The starting design was an antibody Fv that sat across the helices of a conjugal transfer TraD family protein from Brucella, reaching the loops near both ends of the target chain.

Target, possibly one domain of the full protein: MSVKRKKDLRKKYLLGEIVVRAGLSTADRAFLLGGLLELARLLPDTAEFQRLRNRGEMAFRAKASDPHWQEEPDAAQ

Starting design: VH: QVQLQQWGAGLLKPSETLSLTCAVYGGSLSGYSLSWIRQPPGKGLEWIGEIDQSGSANYNPSLKSRVTMSVDTSKNQFSLKVSSVTAADTAVYFCARSDELRAYLDVWGKGTTVTVSS VL: QSVLTQPPSASGTPGQRVSISCSGSSSNIGDSTVWWYQQLPGTAPKLLIFENFLRPSGVPDRFSGSKSGTSASLAISGLRSEDEADYYCAAEGDDDVGYVFGTGTKVTVL

Here is the predicted structure of the unmutated complex.
Amino acid sequence: MSVKRKKDLRKKYLLGEIVVRAGLSTADRAFLLGGLLELARLLPDTAEFQRLRNRGEMAFRAKASDPHWQEEPDAAQ
Amino acid sequence: QVQLQQWGAGLLKPSETLSLTCAVYGGSLSGYSLSWIRQPPGKGLEWIGEIDQSGSANYNPSLKSRVTMSVDTSKNQFSLKVSSVTAADTAVYFCARSDELRAYLDVWGKGTTVTVSS
Amino acid sequence: QSVLTQPPSASGTPGQRVSISCSGSSSNIGDSTVWWYQQLPGTAPKLLIFENFLRPSGVPDRFSGSKSGTSASLAISGLRSEDEADYYCAAEGDDDVGYVFGTGTKVTVL
């Protein structure tokens, strides 16, 4: 697999991982795109943008413990 | 814990072929690629290329004409060859693995010092 | 071929905060996650930060990363003598290059 193709797939994979982590992996695709289009209107210097970014960072840090963490939670007893 | 062990000839004359080997212990290579990175004395890091378990390789364009990588999957061993070496190829050479989906090099070998004499 | 530009050195006293910038382009940092390596003298690089700001297990939370546009930053708070090392940012390069590394920053603890 070429460097270009690997890079493109990795970008899509990481974005998809965000959708899965938000609990939206089975969401209607048109609804998801519509929500993202509204999100894209937020400017970085707004309070709402910073609030959402901080919430996202907190969520990432709550689960980060290893570069290869599992995407699917295992049901361990 | 995955560990990388590397070895090979450390002293070469100009025009010889550099040959290094990296072996993987303590884990599977499934879903990983192995990269080679070099660091000239007192300088930064340069990516040489990568290879996966299928033998598919990608090389840094600046070195592509002189570099060959191979894999022996039965031994979990990866090889680097650099032909027609010069003093500019003097460096510490590292192997490191990367997750196919995340890119970053997470486990590194300890390095092999290669010196090309004049 | 682009490299990522870092200051050659940074210093602080124990307990201070030190920041290291990493400047790239739209074809590397702008189009990739950023990761950071710590290289102690005489050793191999060690992964310090991945995916812009995540820490591997065992890396203390006084190390933090961020990315904005075509630039990234590593910060070390509560600086300690054991943080004296070389630090490199890295990213995927343009479509033909694979990986690119920063020029490196030597951190000195005074």

All structures and binding outcomes described here were predicted by a computational model, and none was measured. Heavy- and light-chain residues carry the prefixes H: and L:, target residues have no prefix, and numbering runs sequentially along each chain.

Much of the interface paired acidic binder residues with the target's basic N-terminal helix. H:E50 formed a salt bridge with K6, L:D31 with K7 and K11, and L:E92 with R10. Further along, H:L101 and H:R102 lay against Y13, and H:R102 paired with E17. CDR-H2 hydrogen-bonded to the backbone of M1, while CDR-L2 covered E57, F60 and R61. Each trial made one substitution in the template, meaning the best design up to that point.

Trial 1 made L:G98→M in CDR-L3, and the result was expected to be a stronger binder. The glycine had only grazed V3, whereas methionine packed against both V3 and K7. A flexible nonpolar side chain probably suited the surface formed by the valine and the hydrocarbon stem of the lysine. Contacts around R10 also changed: it gained a hydrogen bond from L:T33 and packing from L:W35, and H:R102 replaced H:E100 as its backbone partner. K7 lost a hydrogen bond to L:S27 and its packing with L:D31. This design became the template.

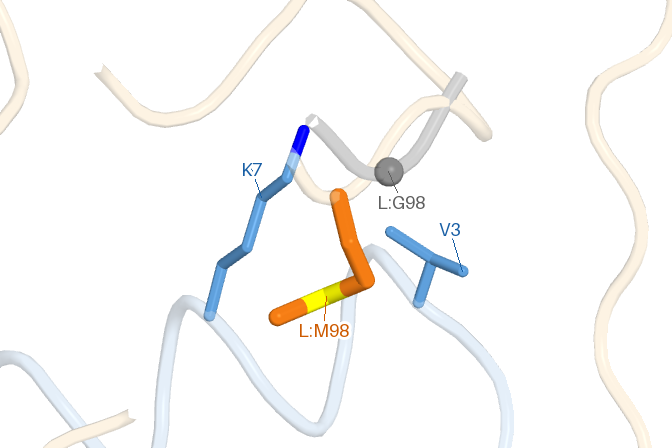
L:G98→M beside V3 and K7, with the old side chain in gray, the new one in orange and target residues in blue. Only one of the repeated predictions is pictured each time, with dashes for its possible hydrogen bonds; the discussion ignores those that don't recur across predictions.

Trial 2, H:G27→Y in CDR-H1, left the predicted binding about the same. Neither glycine nor tyrosine kept a lasting contact with the target, so the ring apparently added nothing to the interface. Gains elsewhere, including a hydrogen bond from H:D99 to H68, brought no clear benefit, and the template was kept.

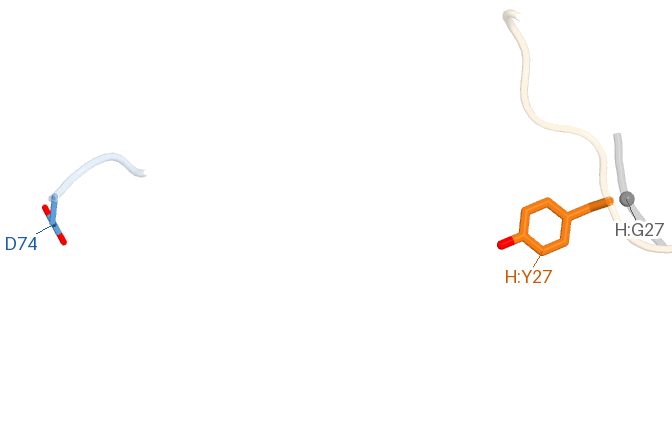
H:G27→Y, shown with target residue D74.

In trial 3, H:L101→M in CDR-H3 gave a design about as likely to bind as the template, by the model. Methionine rested on Y13 as leucine had, although the pose shifted and L:M98 reached K6. Either nonpolar side chain seemed able to cover the tyrosine ring. Leucine stayed.

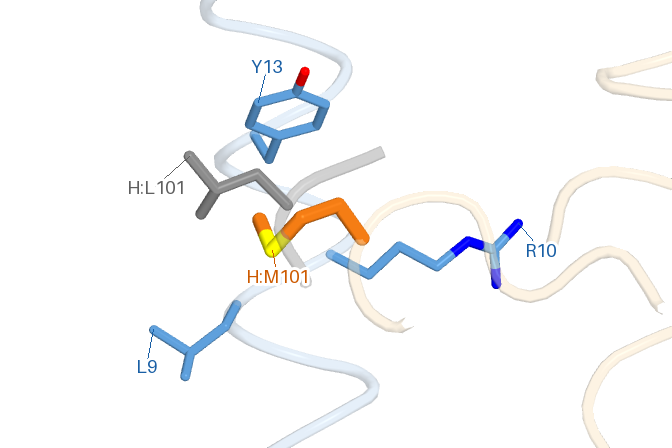
H:L101→M with target residues L9, R10 and Y13.

Trial 4 placed H:R102→Y in the same loop and was expected to yield a weaker binder. Arginine had packed on Y13, formed a salt bridge with E17 and made a backbone hydrogen bond to R10. Tyrosine kept none of these and merely brushed R10 and L14, while L:T33 and L:W35 also let go of R10. New packing between H:L101 and the target's L14 evidently did not compensate, and the substitution was dropped.

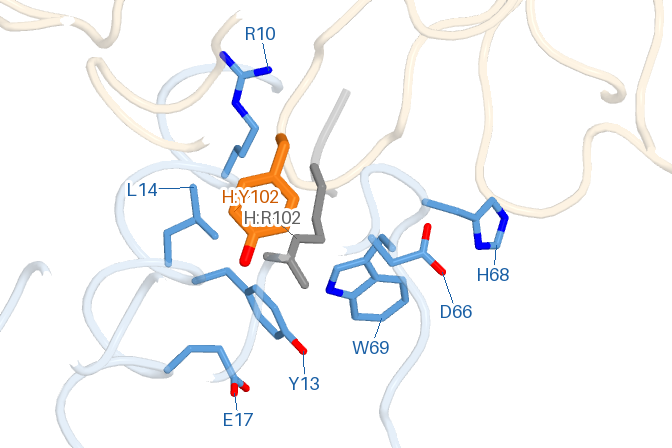
H:R102→Y among target residues including R10, Y13, L14 and E17.

With H:R102→N in trial 5, the model made binding less likely. The short, neutral asparagine only skimmed R10 and Y13, and the salt bridge to E17 was gone. In a shifted pose, R10 found backbone hydrogen bonds with H:D99 and H:E100 but lost L:T33 and L:W35. Polarity alone thus seemed a poor replacement for arginine's reach and charge, and the template stood.

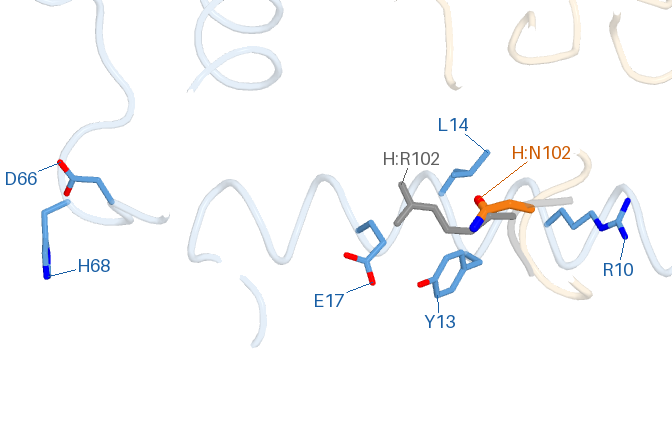
H:R102→N, with R10, Y13, L14 and E17 among the target residues drawn.

Trial 6 reversed a charge in CDR-L3 with L:D94→R, and the design was expected to be neither a stronger nor a weaker binder. Both side chains made only glancing contact with K7. Had the aspartate been an important partner for that lysine, a positive charge should have been costly, so the position looked peripheral. The substitution was not carried forward.

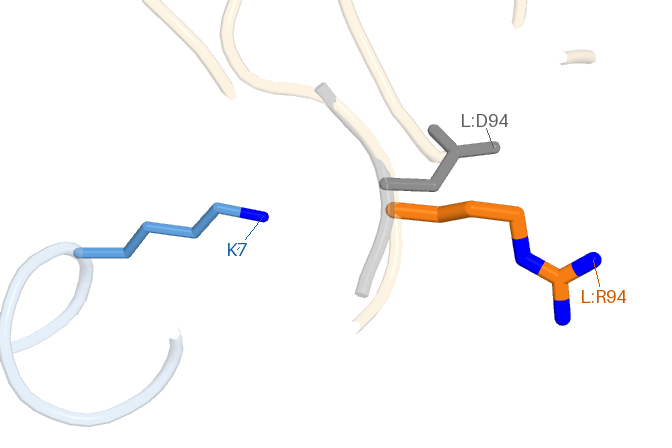
L:D94→R next to the target's K7.

Trial 7, L:D31→T in CDR-L1, made little difference to the modelled likelihood of binding. The aspartate's salt bridge to K11 gave way to a faint threonine contact. The pose moved, bringing H:Y104 and L:F50 onto P73 and L:F53 onto E57. Either these gains offset the loss or the salt bridge had contributed little, and the contacts could not distinguish the two. The template retained aspartate.

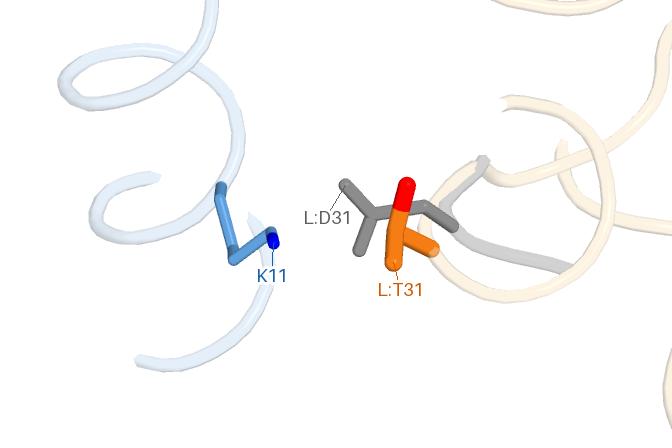
L:D31→T and the target's K11.

In trial 8, L:D94→I was predicted to bind about as well as the template. Isoleucine, like aspartate, scarcely met K7, and no contacts changed elsewhere. Acidic, basic and nonpolar residues had now fared alike here, which suggested that this side chain mattered little. The template was unchanged.

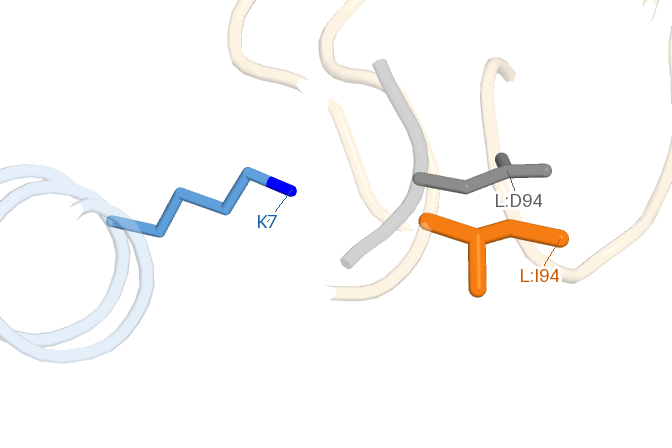
L:D94→I, shown with K7 of the target.

Trial 9 introduced H:R102→W, and a weaker binder was expected. Tryptophan packed on the target's L14 in a shifted pose but gave up arginine's contacts with R10, Y13 and E17, and L:W35 again left R10. All three replacements at this position had lost the E17 salt bridge, and all fared worse even though L:E51 no longer sat close to the like-charged E17. Arginine's combination of a long stem and a positive tip was the likely reason, and it was retained.

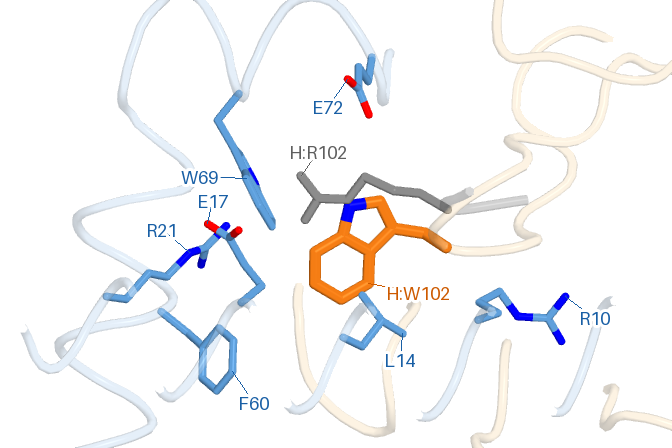
H:R102→W amid target residues including R10, L14, E17 and F60.

Trial 10, H:Y104→E in CDR-H3, made the design more likely to bind, by the model. In the template the tyrosine had packed on W69. Glutamate gave that up and, as the pose shifted, came into slight contact with R10. These contacts alone did not explain the gain, although a negative charge near the basic helix was plausibly favorable. The design became the new template, carrying both L:M98 and H:E104.

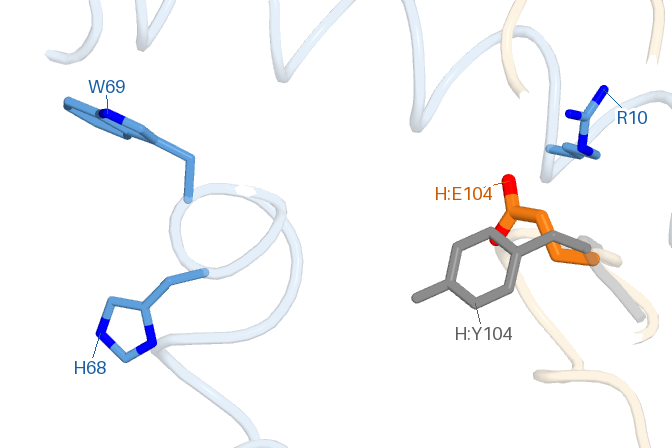
H:Y104→E with target residues R10, H68 and W69.

After H:S98→A in trial 11, the expected binding stayed level. Neither residue at this CDR-H3 position made a persistent target contact. The hydrogen bond from H:S33 to K6 disappeared without evident cost, and serine remained in the template.

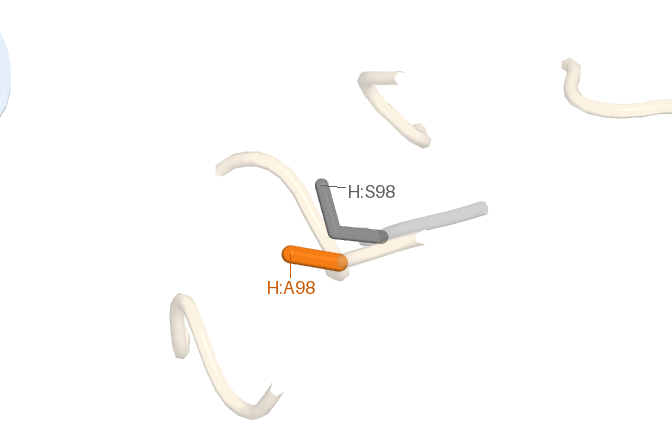
H:S98→A, with no target residue near enough to be drawn.

Trial 12 tested H:A103→R in CDR-H3, which the model found no more or less likely to bind. Alanine had lightly touched R10, whereas arginine packed on K6 and R10 but brought its positive charge close to K6. The pose shifted, and K6 exchanged its H:S33 hydrogen bond and H:E50 packing for contacts with H:N58 and L:M98. H:S56 also released M1. The added packing may have been cancelled by repulsion and these losses, and alanine was kept.

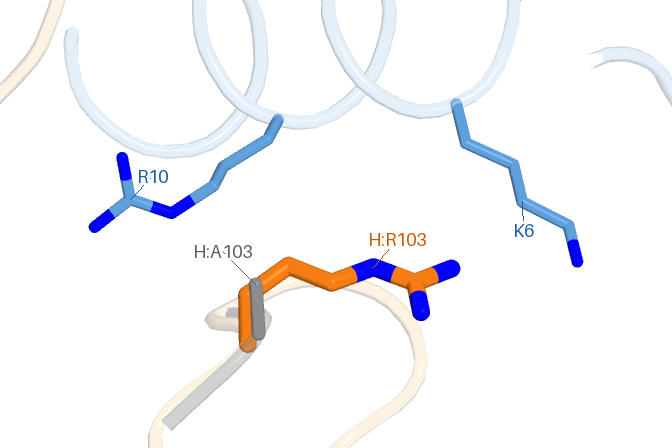
H:A103→R beside the target's K6 and R10.

In trial 13, L:L54→A in CDR-L2 produced what was expected to be a stronger binder. Leucine had packed against F60, which alanine hardly reached. The pose shifted, however, so that H:R102, H:E104 and L:F50 all packed on P67, and L:R55 no longer held its charge close to R61. The smaller side chain may have let the Fv settle into a better position, with the benefit arising away from the substituted residue. This design took over as the template.

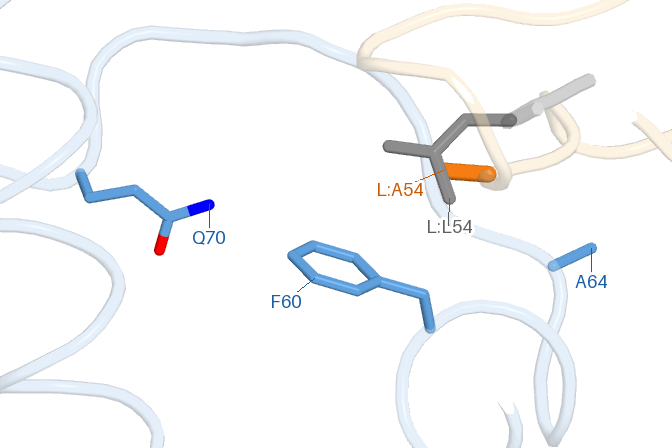
L:L54→A with target residues F60, A64 and Q70.

Trial 14 made H:N58→D in CDR-H2, and by the model the design was less likely to bind. Aspartate still packed on V3 and gained a salt bridge with K6, but it lost asparagine's hydrogen bond to the M1 backbone, perhaps because a carboxylate cannot donate one. The H:S56 bond to M1 went too, as did the H:S33 hydrogen bond and H:E50 packing at K6. A second acid at an already paired lysine apparently disturbed more than it added, and the substitution was discarded.

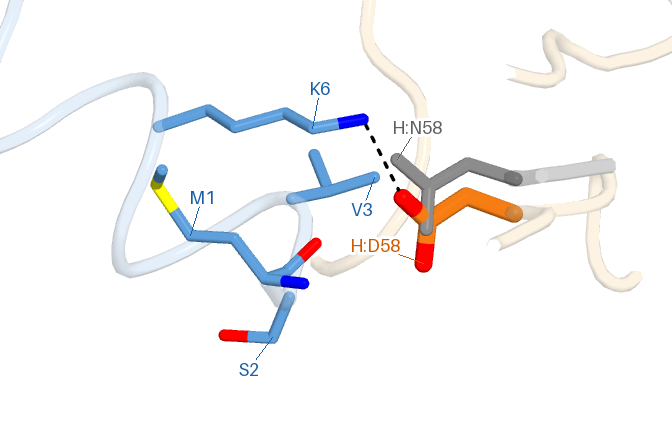
H:N58→D near the target's M1, S2, V3 and K6.

Trial 15, H:L34→W in CDR-H1, had no clear effect on predicted binding. Neither leucine nor tryptophan engaged the target consistently, and no other contacts changed. The template kept its leucine.

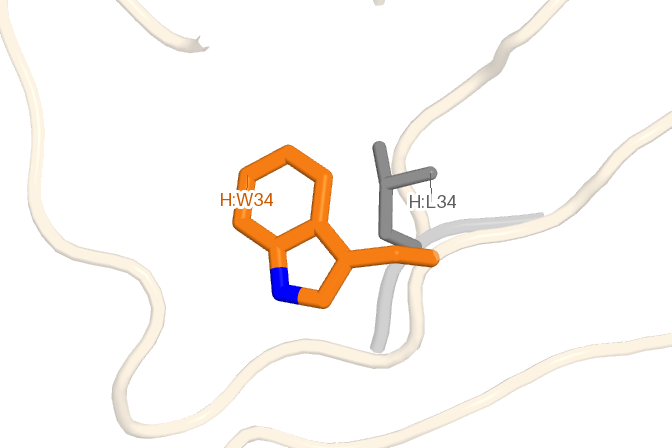
H:L34→W, with no target residue within drawing range.

The best design overall was the template from trial 13, which combined L:G98→M, H:Y104→E and L:L54→A. It was expected to be a far stronger binder than the starting design, although its interface was predicted with only moderate confidence. In this complex, H:E104 formed a salt bridge with R10 as well as packing on P67.

Final design: VH: QVQLQQWGAGLLKPSETLSLTCAVYGGSLSGYSLSWIRQPPGKGLEWIGEIDQSGSANYNPSLKSRVTMSVDTSKNQFSLKVSSVTAADTAVYFCARSDELRAELDVWGKGTTVTVSS VL: QSVLTQPPSASGTPGQRVSISCSGSSSNIGDSTVWWYQQLPGTAPKLLIFENFARPSGVPDRFSGSKSGTSASLAISGLRSEDEADYYCAAEGDDDVMYVFGTGTKVTVL

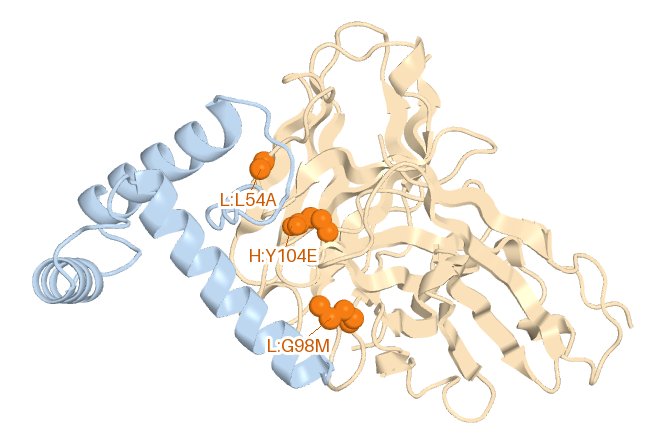
The whole final complex, with the target in pale blue, the binder in pale orange and the side chains that differ from the start as orange spheres.

Taken together, the predictions favored a binder that met the basic N-terminal helix with well-placed acids: H:E50 at K6, and L:E92 and H:E104 at R10. They also favored nonpolar cover for that helix, with methionine at L:98 over V3 and K7, and leucine or methionine at H:101 on Y13. Arginine was preferred at H:102, where it spanned Y13 and E17, and asparagine at H:58, where it held the M1 backbone. On the other side of the interface, a small residue at L:54 went with more packing around P67, while L:F53 covered E57, F60 and R61. The changes to avoid, by the model, were aromatic or short neutral replacements for H:R102 and an aspartate at H:58. Little was predicted to come from varying L:94, placing arginine at H:103, or enlarging CDR-H1 residues that had no steady hold on the target.